# Nanobody design against the signal recognition particle 19 kDa protein

The surface covered by this nanobody spans two helices, a strand and adjoining loops of the signal recognition particle 19 kDa protein from Ignisphaera. All structures and binding effects described here come from computation, not experiment.

Target sequence: MSKEVREREYVVWPQYFDCDLSRKYGRKVSRELCVSKPSIKEIELACLELGFECRVNDSKLYPRSWFVTRGCVYIRCNTSKSSLLKLLAKKLQEIRQKRGAK

Starting nanobody: EVQLVESGGGLVQAGGSLRLFCAASGFTISNFDMAWLRQAPGKRREWVALIETDGSTYYADSVKDRFTISRDNAKNTVSLQMNSLKPEDTAIYFCARLGSGVRSLWGQGTQVTVSS

The predicted pose of the binder on its target:
Amino acid sequence: MSKEVREREYVVWPQYFDCDLSRKYGRKVSRELCVSKPSIKEIELACLELGFECRVNDSKLYPRSWFVTRGCVYIRCNTSKSSLLKLLAKKLQEIRQKRGAK
Amino acid sequence: EVQLVESGGGLVQAGGSLRLFCAASGFTISNFDMAWLRQAPGKRREWVALIETDGSTYYADSVKDRFTISRDNAKNTVSLQMNSLKPEDTAIYFCARLGSGVRSLWGQGTQVTVSS
């Protein structure tokens, strides 16, 4: 039997990945890993691809940059928050490269 | 109980077509964005198609113009029409509900195998 892995739920804000924000205003990843104006939808798709259960709250405001984007995603995963943010950042960049609008 | 159950998978020759179905129970699909994802052996799960509540559709570049996502609100189902299938489309295909105030979820998947 494999060992059970403890899962945690993290609050993840789109601002964390936003190239257009400074770290003071909420960016938490390096500029090499960011995307411009990330959306809640893109974060949800990233979670689905990574196999993480998530839920959205589109009424909450991020304190330091609420005027930019509203809403956040609650993500359950078995990694540290810093590892989660790197995984999400890379996945967001991949999703941006997968263009598909009709 | 809230569930998604995929069906319609199978074995098909390259160039062929399949239609996948996703039956939702315990919730109304018209209230949610819905998606298809796939996972090939030894590969990461990848997003394939998305249909939003307003009917807008989006596709990964690898399937654009070959796959069509649609929903039937009366039957509470989502479908994926897959044309011009290639061996690289071989994967388990999962239907997913995106979260909006509730948790996201996905089904157990249906196997699609495309032989060359």

Residues are numbered sequentially along each chain, without an antibody numbering scheme. Every replacement is made in the binder, and each design is built from and compared with the current lead, initially the starting nanobody.

## Design 1

Could Ser100 to Asn cost the binder some of its grip on the target?

Yes, the predicted grip loosens. Ser100, in the CDR3 loop, only grazes the target's Val56, and the Asn version has no reliable bound arrangement. So light a contact does not explain the loss.

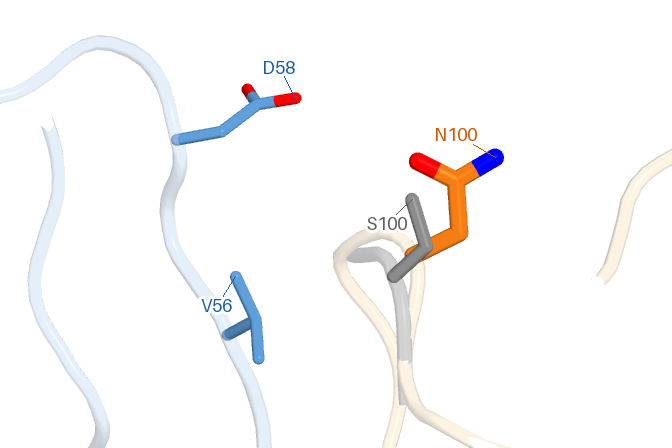
Ser100 to Asn near the target's Val56 and Asp58, with the old side chain gray, the new one orange and target residues blue. Dashes in these pictures mark polar contacts in a single prediction; the description keeps to bonds found in a majority of the models.

## Design 2

Can you tell whether Leu98 to Thr improves or worsens binding?

It worsens predicted binding greatly. Leu98, in CDR3, rests against Lys41, Glu44 and Leu48 on a target helix. With the smaller, more polar Thr, the binder cannot be placed with confidence, possibly because nothing here makes up for the lost packing.

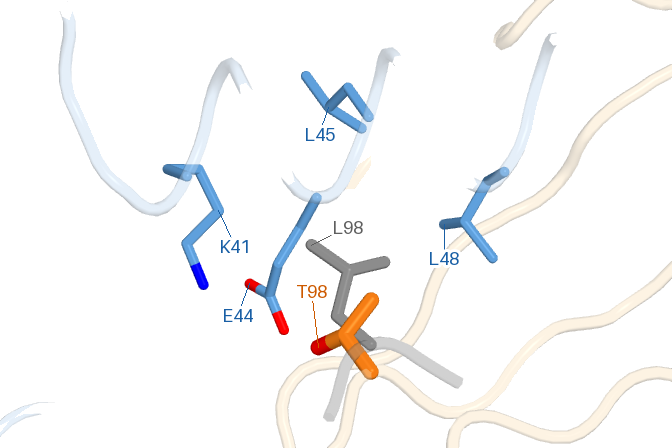
Leu98 to Thr beside the target's Lys41, Glu44, Leu45 and Leu48.

## Design 3

Suppose Leu98 to Ile were introduced. What would happen to binding?

It would be expected to weaken sharply. No dependable complex emerges, although Ile is as large and hydrophobic as Leu. Ile branches closer to the backbone, which suggests that shape matters against this target helix.

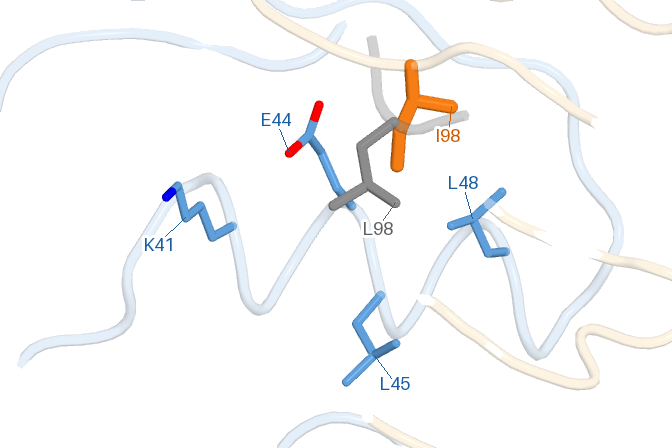
Leu98 to Ile with the target's Lys41, Glu44, Leu45 and Leu48.

## Design 4

Could Tyr58 to Lys, Leu98 to Val and Ser100 to Phe together cost the binder some grip?

Yes, the modelled grip loosens greatly. Tyr58, in CDR2, originally lies against the target's Gly100, while Leu98 meets the helix and Ser100 brushes the target's Val56. Afterward the binder's position is uncertain. Val offers less packing surface and Phe adds bulk, but no single replacement can be blamed.

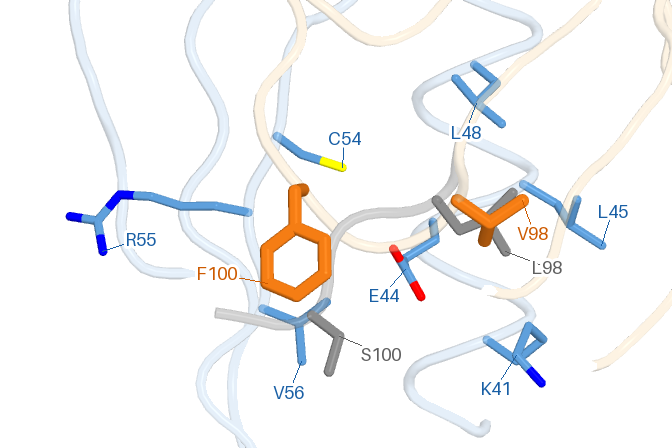
Leu98 to Val and Ser100 to Phe, overlaid on the earlier design's pose, near the target's Glu44, Leu48 and Val56.

## Design 5

Does Tyr58 to Ser improve or worsen binding?

It improves it, by prediction. The ring's contact with the target's Gly100 disappears, and Ser makes no lasting contact in its place. The contacts do not explain the gain, though the ring is evidently dispensable. This design becomes the current lead.

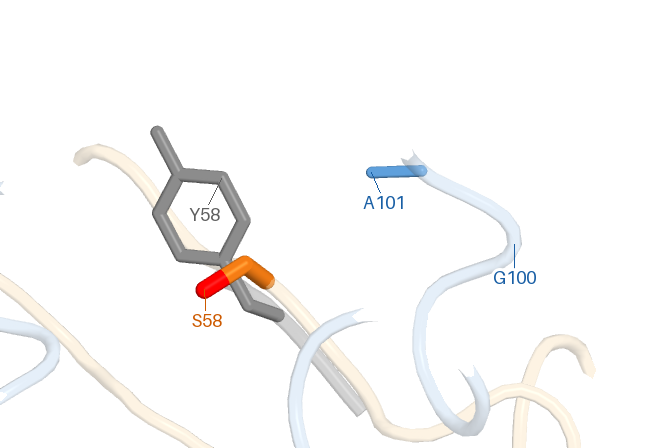
Tyr58 to Ser near the target's Gly100 and Ala101.

## Design 6

Suppose Leu98 to Thr were made now, with Ser58 in place. How would binding respond?

It is predicted to fall steeply. Of the target's Lys41, Glu44 and Leu48, all touched by Leu, Thr keeps only Leu48. Its hydroxyl finds no hydrogen-bonding partner on the target, so packing seems to be surrendered for nothing.

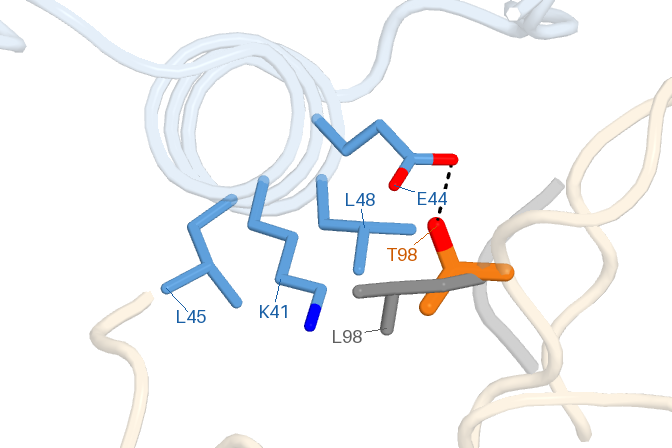
Leu98 to Thr facing the target's Lys41, Glu44, Leu45 and Leu48.

## Design 7

Could Asp33 to Glu, Tyr59 to Asn and Val102 to Ala loosen the binder's grip?

Yes, the computed grip loosens. In CDR1, Glu33 preserves Asp's salt bridge to the target's Lys41 and adds packing against it. In CDR2, Asn59 loses Tyr's faint contact with the target's Arg99. In CDR3, Ala102 skims the target's Cys54 and Arg55 just as Val does. These small differences reveal no clear cause.

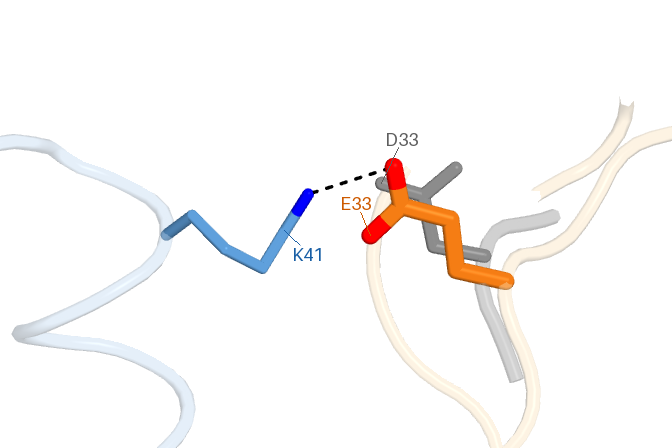
Asp33 to Glu beside the target's Lys41.

## Design 8

Can you tell whether Ala96 to Leu helps or harms binding?

It harms predicted binding severely. Ala96, at the base of CDR3, sits against the target's Leu48, and the Leu version yields no trustworthy complex. The binder's Leu37 and Trp106 also surround that leucine in the starting design, so there is probably little room for a larger side chain.

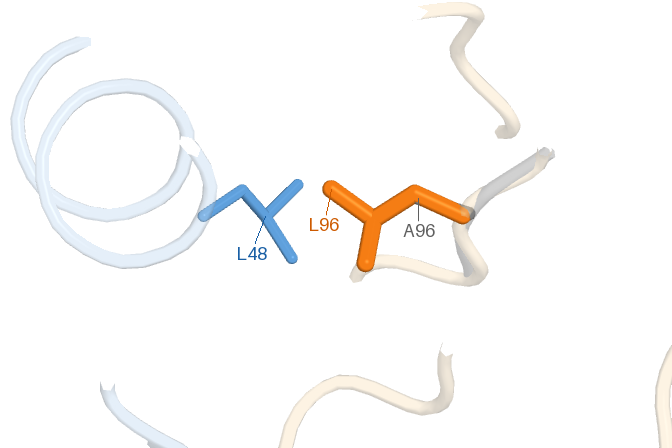
Ala96 to Leu, overlaid on the earlier design's pose, beside the target's Leu48.

## Design 9

Suppose Leu98 to Tyr were introduced. What would become of binding?

It would likely weaken a great deal. Leu's fit against the target's Lys41, Glu44 and Leu48 gives way to an uncertain placement. A rigid aromatic ring may be too large for this spot.

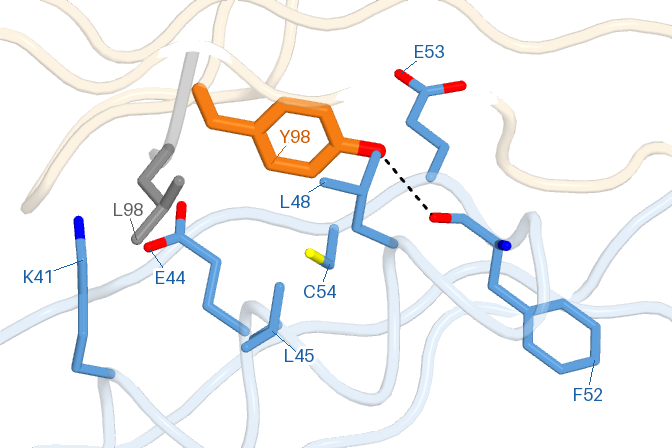
Leu98 to Tyr among the target's Lys41, Glu44, Leu48, Phe52 and Cys54.

## Design 10

Could Glu52 to Leu, Val102 to Arg and Ser104 to Arg cost the binder some of its hold?

Yes, the predicted hold becomes far weaker. Beforehand, Glu52 in CDR2 forms a salt bridge with the target's Lys41, Val102 grazes the target strand, and Ser104 in CDR3 hydrogen-bonds to that strand's backbone at Cys54. No convincing complex remains. Leu cannot form the bridge, and the arginines may crowd the strand or repel the target's Arg55, but these effects cannot be separated.

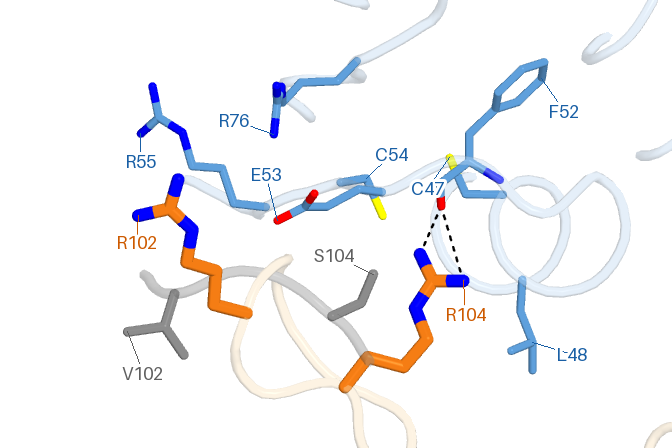
Ser104 to Arg and Val102 to Arg near the target's Glu53, Cys54, Arg55 and Arg76.

## Design 11

Do Leu50 to Gln, Val102 to Tyr and Arg103 to Met improve or worsen binding?

They worsen modelled binding greatly. In the current lead, Leu50 of CDR2 leans on the target's Lys41, and Val102 brushes the strand. Arg103 of CDR3 forms a salt bridge with the target's Glu9, touches its Arg55, and lies near the like charges of that residue and its Arg76. The new design has no reliable placement. Lost packing, added bulk or the missing bridge could each contribute.

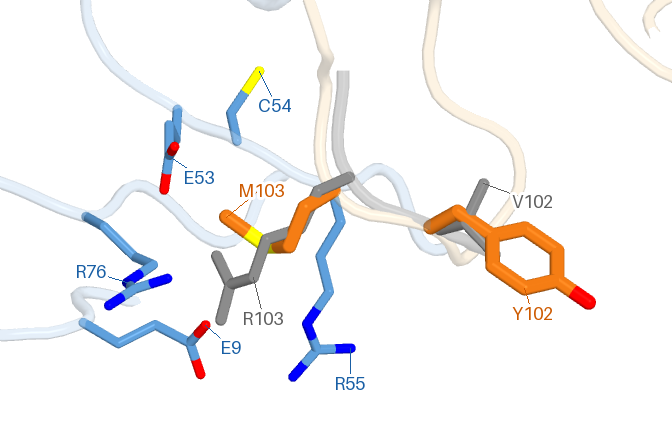
Arg103 to Met and Val102 to Tyr near the target's Glu9, Glu53, Arg55 and Arg76.

## Design 12

Suppose Gly101 to Arg were introduced into CDR3. What would happen to binding?

It would be expected to improve. Gly101 makes a backbone hydrogen bond with the target's Val56, whereas Arg only lightly touches the target's Arg55 and Val56. The binder's Ser100 takes over the backbone bond, so the benefit may come from the loop settling differently along the strand. This design, with Ser58 and Arg101, is now the current lead.

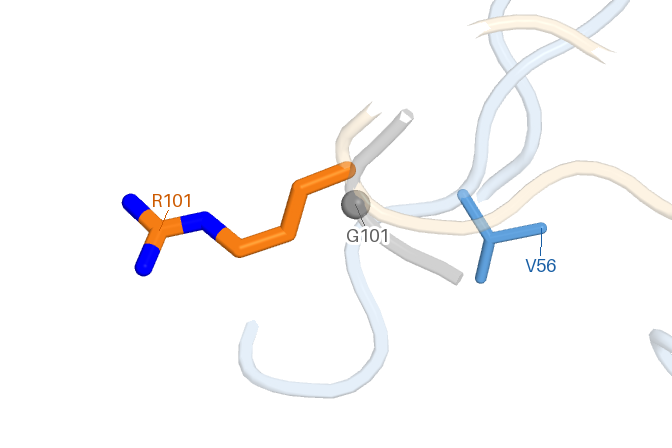
Gly101 to Arg beside the target's Val56.

## Design 13

Could Ser58 to Glu, Leu98 to Thr and Val102 to Glu cost the binder some grip?

No, the predicted grip tightens. Glu58 turns Ser's faint contact with the target's Arg99 into a salt bridge. Thr98 gives up packing against the target's Lys41 and Leu45, keeps its Leu48, and now hydrogen-bonds to its Glu44. Glu102, like Val, only skims the strand.

Elsewhere, the binder's Arg101 gains a salt bridge to the target's Asp58, and the binder's Asp61 bonds to the backbone of the target's Gly100. Against that, the binder's Glu52 and Trp106 lose the target's Lys41 and Glu53 respectively, and its Asp33 comes near the like charge of the target's Glu44.

Thr98 may be tolerated here because its hydroxyl has a partner, but no replacement can take sole credit. All three pass into the current lead.

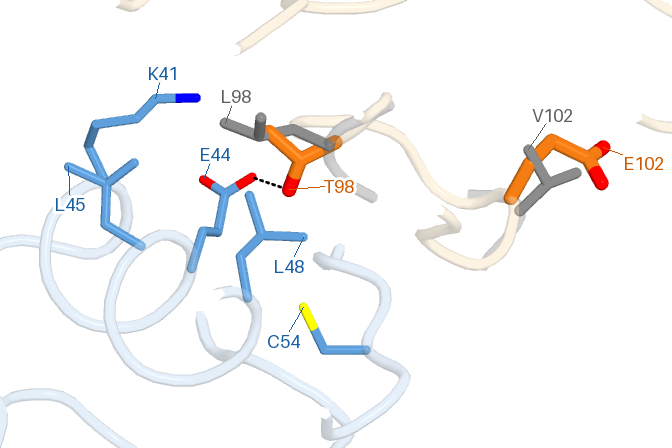
Leu98 to Thr and Val102 to Glu with the target's Lys41, Glu44, Leu48 and Cys54.

## Design 14

Can you tell whether Glu102 to Leu, Arg103 to Gln and Ser104 to Met improve or worsen binding?

They worsen it greatly in the prediction. Before the change, Glu102 grazes the target strand, Arg103 rests on the target's Glu53, and Ser104 hydrogen-bonds to the target's Cys54. Afterward no secure placement is found. As in design 10, a long side chain at 104 may obstruct the strand pairing, though neither design tests it alone.

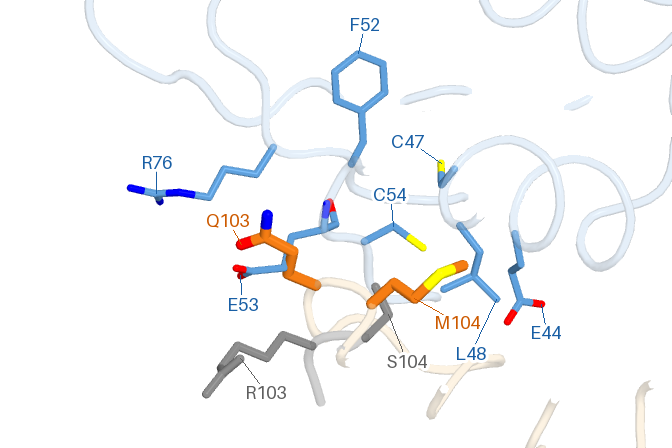
Ser104 to Met and Arg103 to Gln, overlaid on the earlier design's pose, near the target's Leu48, Glu53 and Cys54.

## Design 15

Suppose Ser100 to Pro were introduced. How would binding change?

It would probably weaken sharply. Pro only brushes the target's Val56 and Asp58, and the backbone bond to Val56 passes from Ser100 to the binder's Arg101. The binder's Thr98 switches its hydrogen bond from the target's Glu44 to Lys41, and its Arg103 approaches the target's like-charged Arg76. Proline is rigid and lacks a backbone NH, so it plausibly forces the loop into a poorer fit.

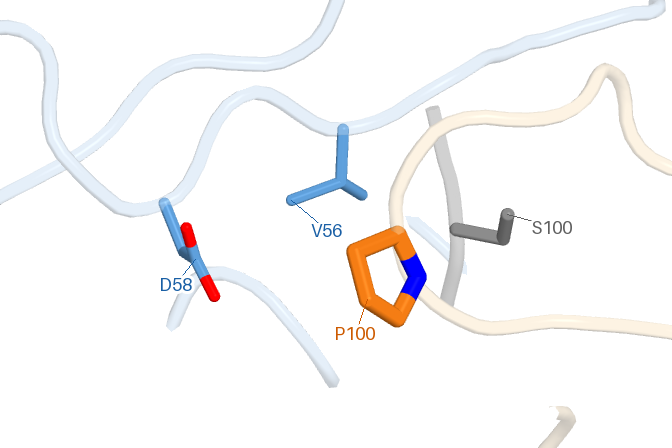
Ser100 to Pro near the target's Val56 and Asp58.

## Design 16

Could Thr98 to Ser cost the binder some of its grip?

Yes, the computed grip loosens greatly. Ser keeps a hydroxyl yet loses both the hydrogen bond to the target's Glu44, which it now merely grazes, and the packing against the target's Leu48. The binder's Arg101 loses its bridge to the target's Asp58, although its Glu52 regains the target's Lys41. Thr's methyl group may both supply packing and orient the hydroxyl.

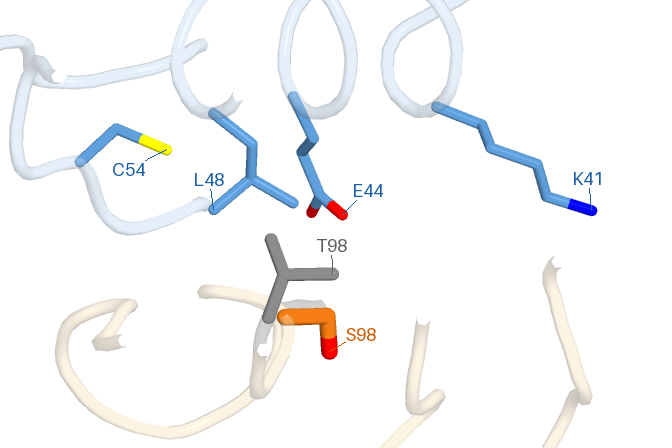
Thr98 to Ser with the target's Lys41, Glu44, Leu48 and Cys54.

## Design 17

Does Arg97 to Gln improve or worsen binding?

It makes predicted binding much worse. This CDR3 position hardly reaches the target: Arg skims its Leu48, and Gln its Glu44. Yet the binder's Thr98 loses its contacts with both. Restoring the binder's Glu52 bridge to the target's Lys41 and easing the repulsion at the binder's Asp33 do not compensate. Arg97 may help hold the loop in shape.

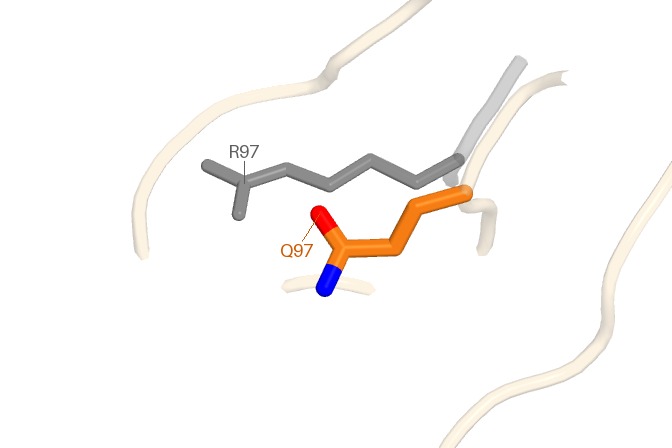
Arg97 to Gln, with no target residue close enough to be drawn.

## Design 18

Suppose Gly99 to His, Ser100 to Asn and Arg101 to Ile were introduced together. What would happen to binding?

It would be expected to drop steeply. In the current lead, these CDR3 residues make, in order, a backbone hydrogen bond to the target's Glu44, another to its Val56, and a salt bridge to its Asp58. The new loop gives no dependable complex. His may crowd the helix and Ile cannot form the bridge, but their shares are unknown.

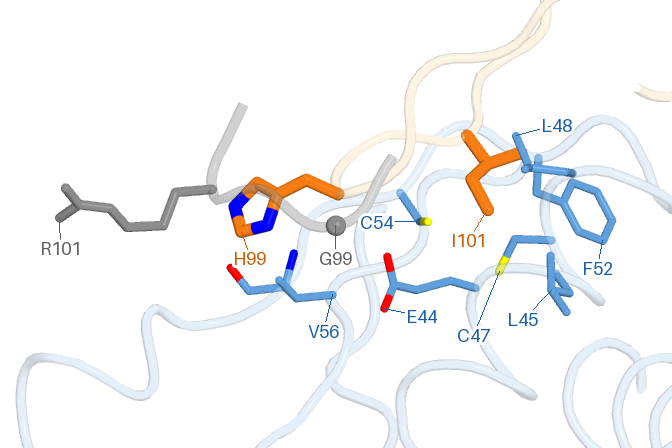
Arg101 to Ile and Gly99 to His, overlaid on the earlier design's pose, near the target's Glu44, Leu48, Cys54 and Val56.

## What this target wants from a binder

Design 13 is the best overall, with a confidently modelled interface and far better predicted binding than the start. Its net replacements are Tyr58 to Glu, Leu98 to Thr, Gly101 to Arg and Val102 to Glu.

Final sequence: EVQLVESGGGLVQAGGSLRLFCAASGFTISNFDMAWLRQAPGKRREWVALIETDGSTEYADSVKDRFTISRDNAKNTVSLQMNSLKPEDTAIYFCARTGSRERSLWGQGTQVTVSS

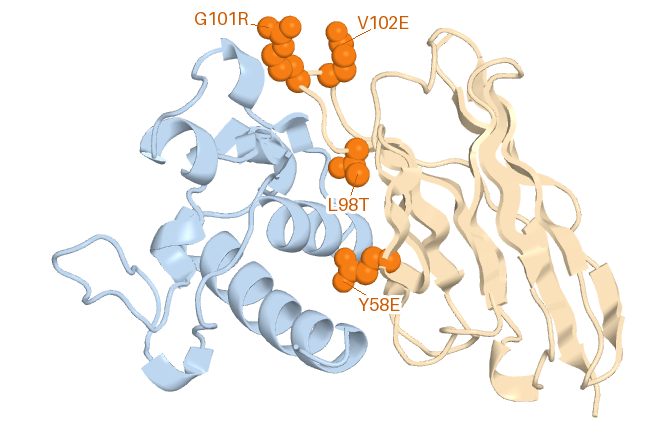
The whole final complex, with the target pale blue, the binder pale orange and side chains that differ from the start as orange spheres.

The predictions favor a snug cluster around the target's Leu48, made of the binder's Leu37, a small Ala96, Thr98 and Trp106. The binder's Trp47 and Leu50 cover more of the same helix. Position 98 depends on context: Leu is preferred in the earlier leads, and Thr appears in an improved design only where it also bonds to the target's Glu44.

They also favor a CDR3 that links helix and strand through backbone hydrogen bonds, from Gly99 to the target's Glu44, Ser100 to its Val56 and Ser104 to its Cys54. Small side chains seem to suit these positions, with Arg97 perhaps supporting the loop.

Around this core, the favored design pairs opposite charges. The binder's Asp33, Glu46 and Glu58 meet the target's Lys41, Lys98 and Arg99, while the binder's Arg44 and Arg101 meet the target's Glu94 and Asp58. The framework contacts are never varied, so their importance is inferred from structure alone.

The predictions argue against bulk at binder position 96, Gln at 97, Ile, Tyr or Ser at 98, and Asn or Pro at 100. Long side chains at 99 and 104 also look risky, though they are tested only alongside other replacements.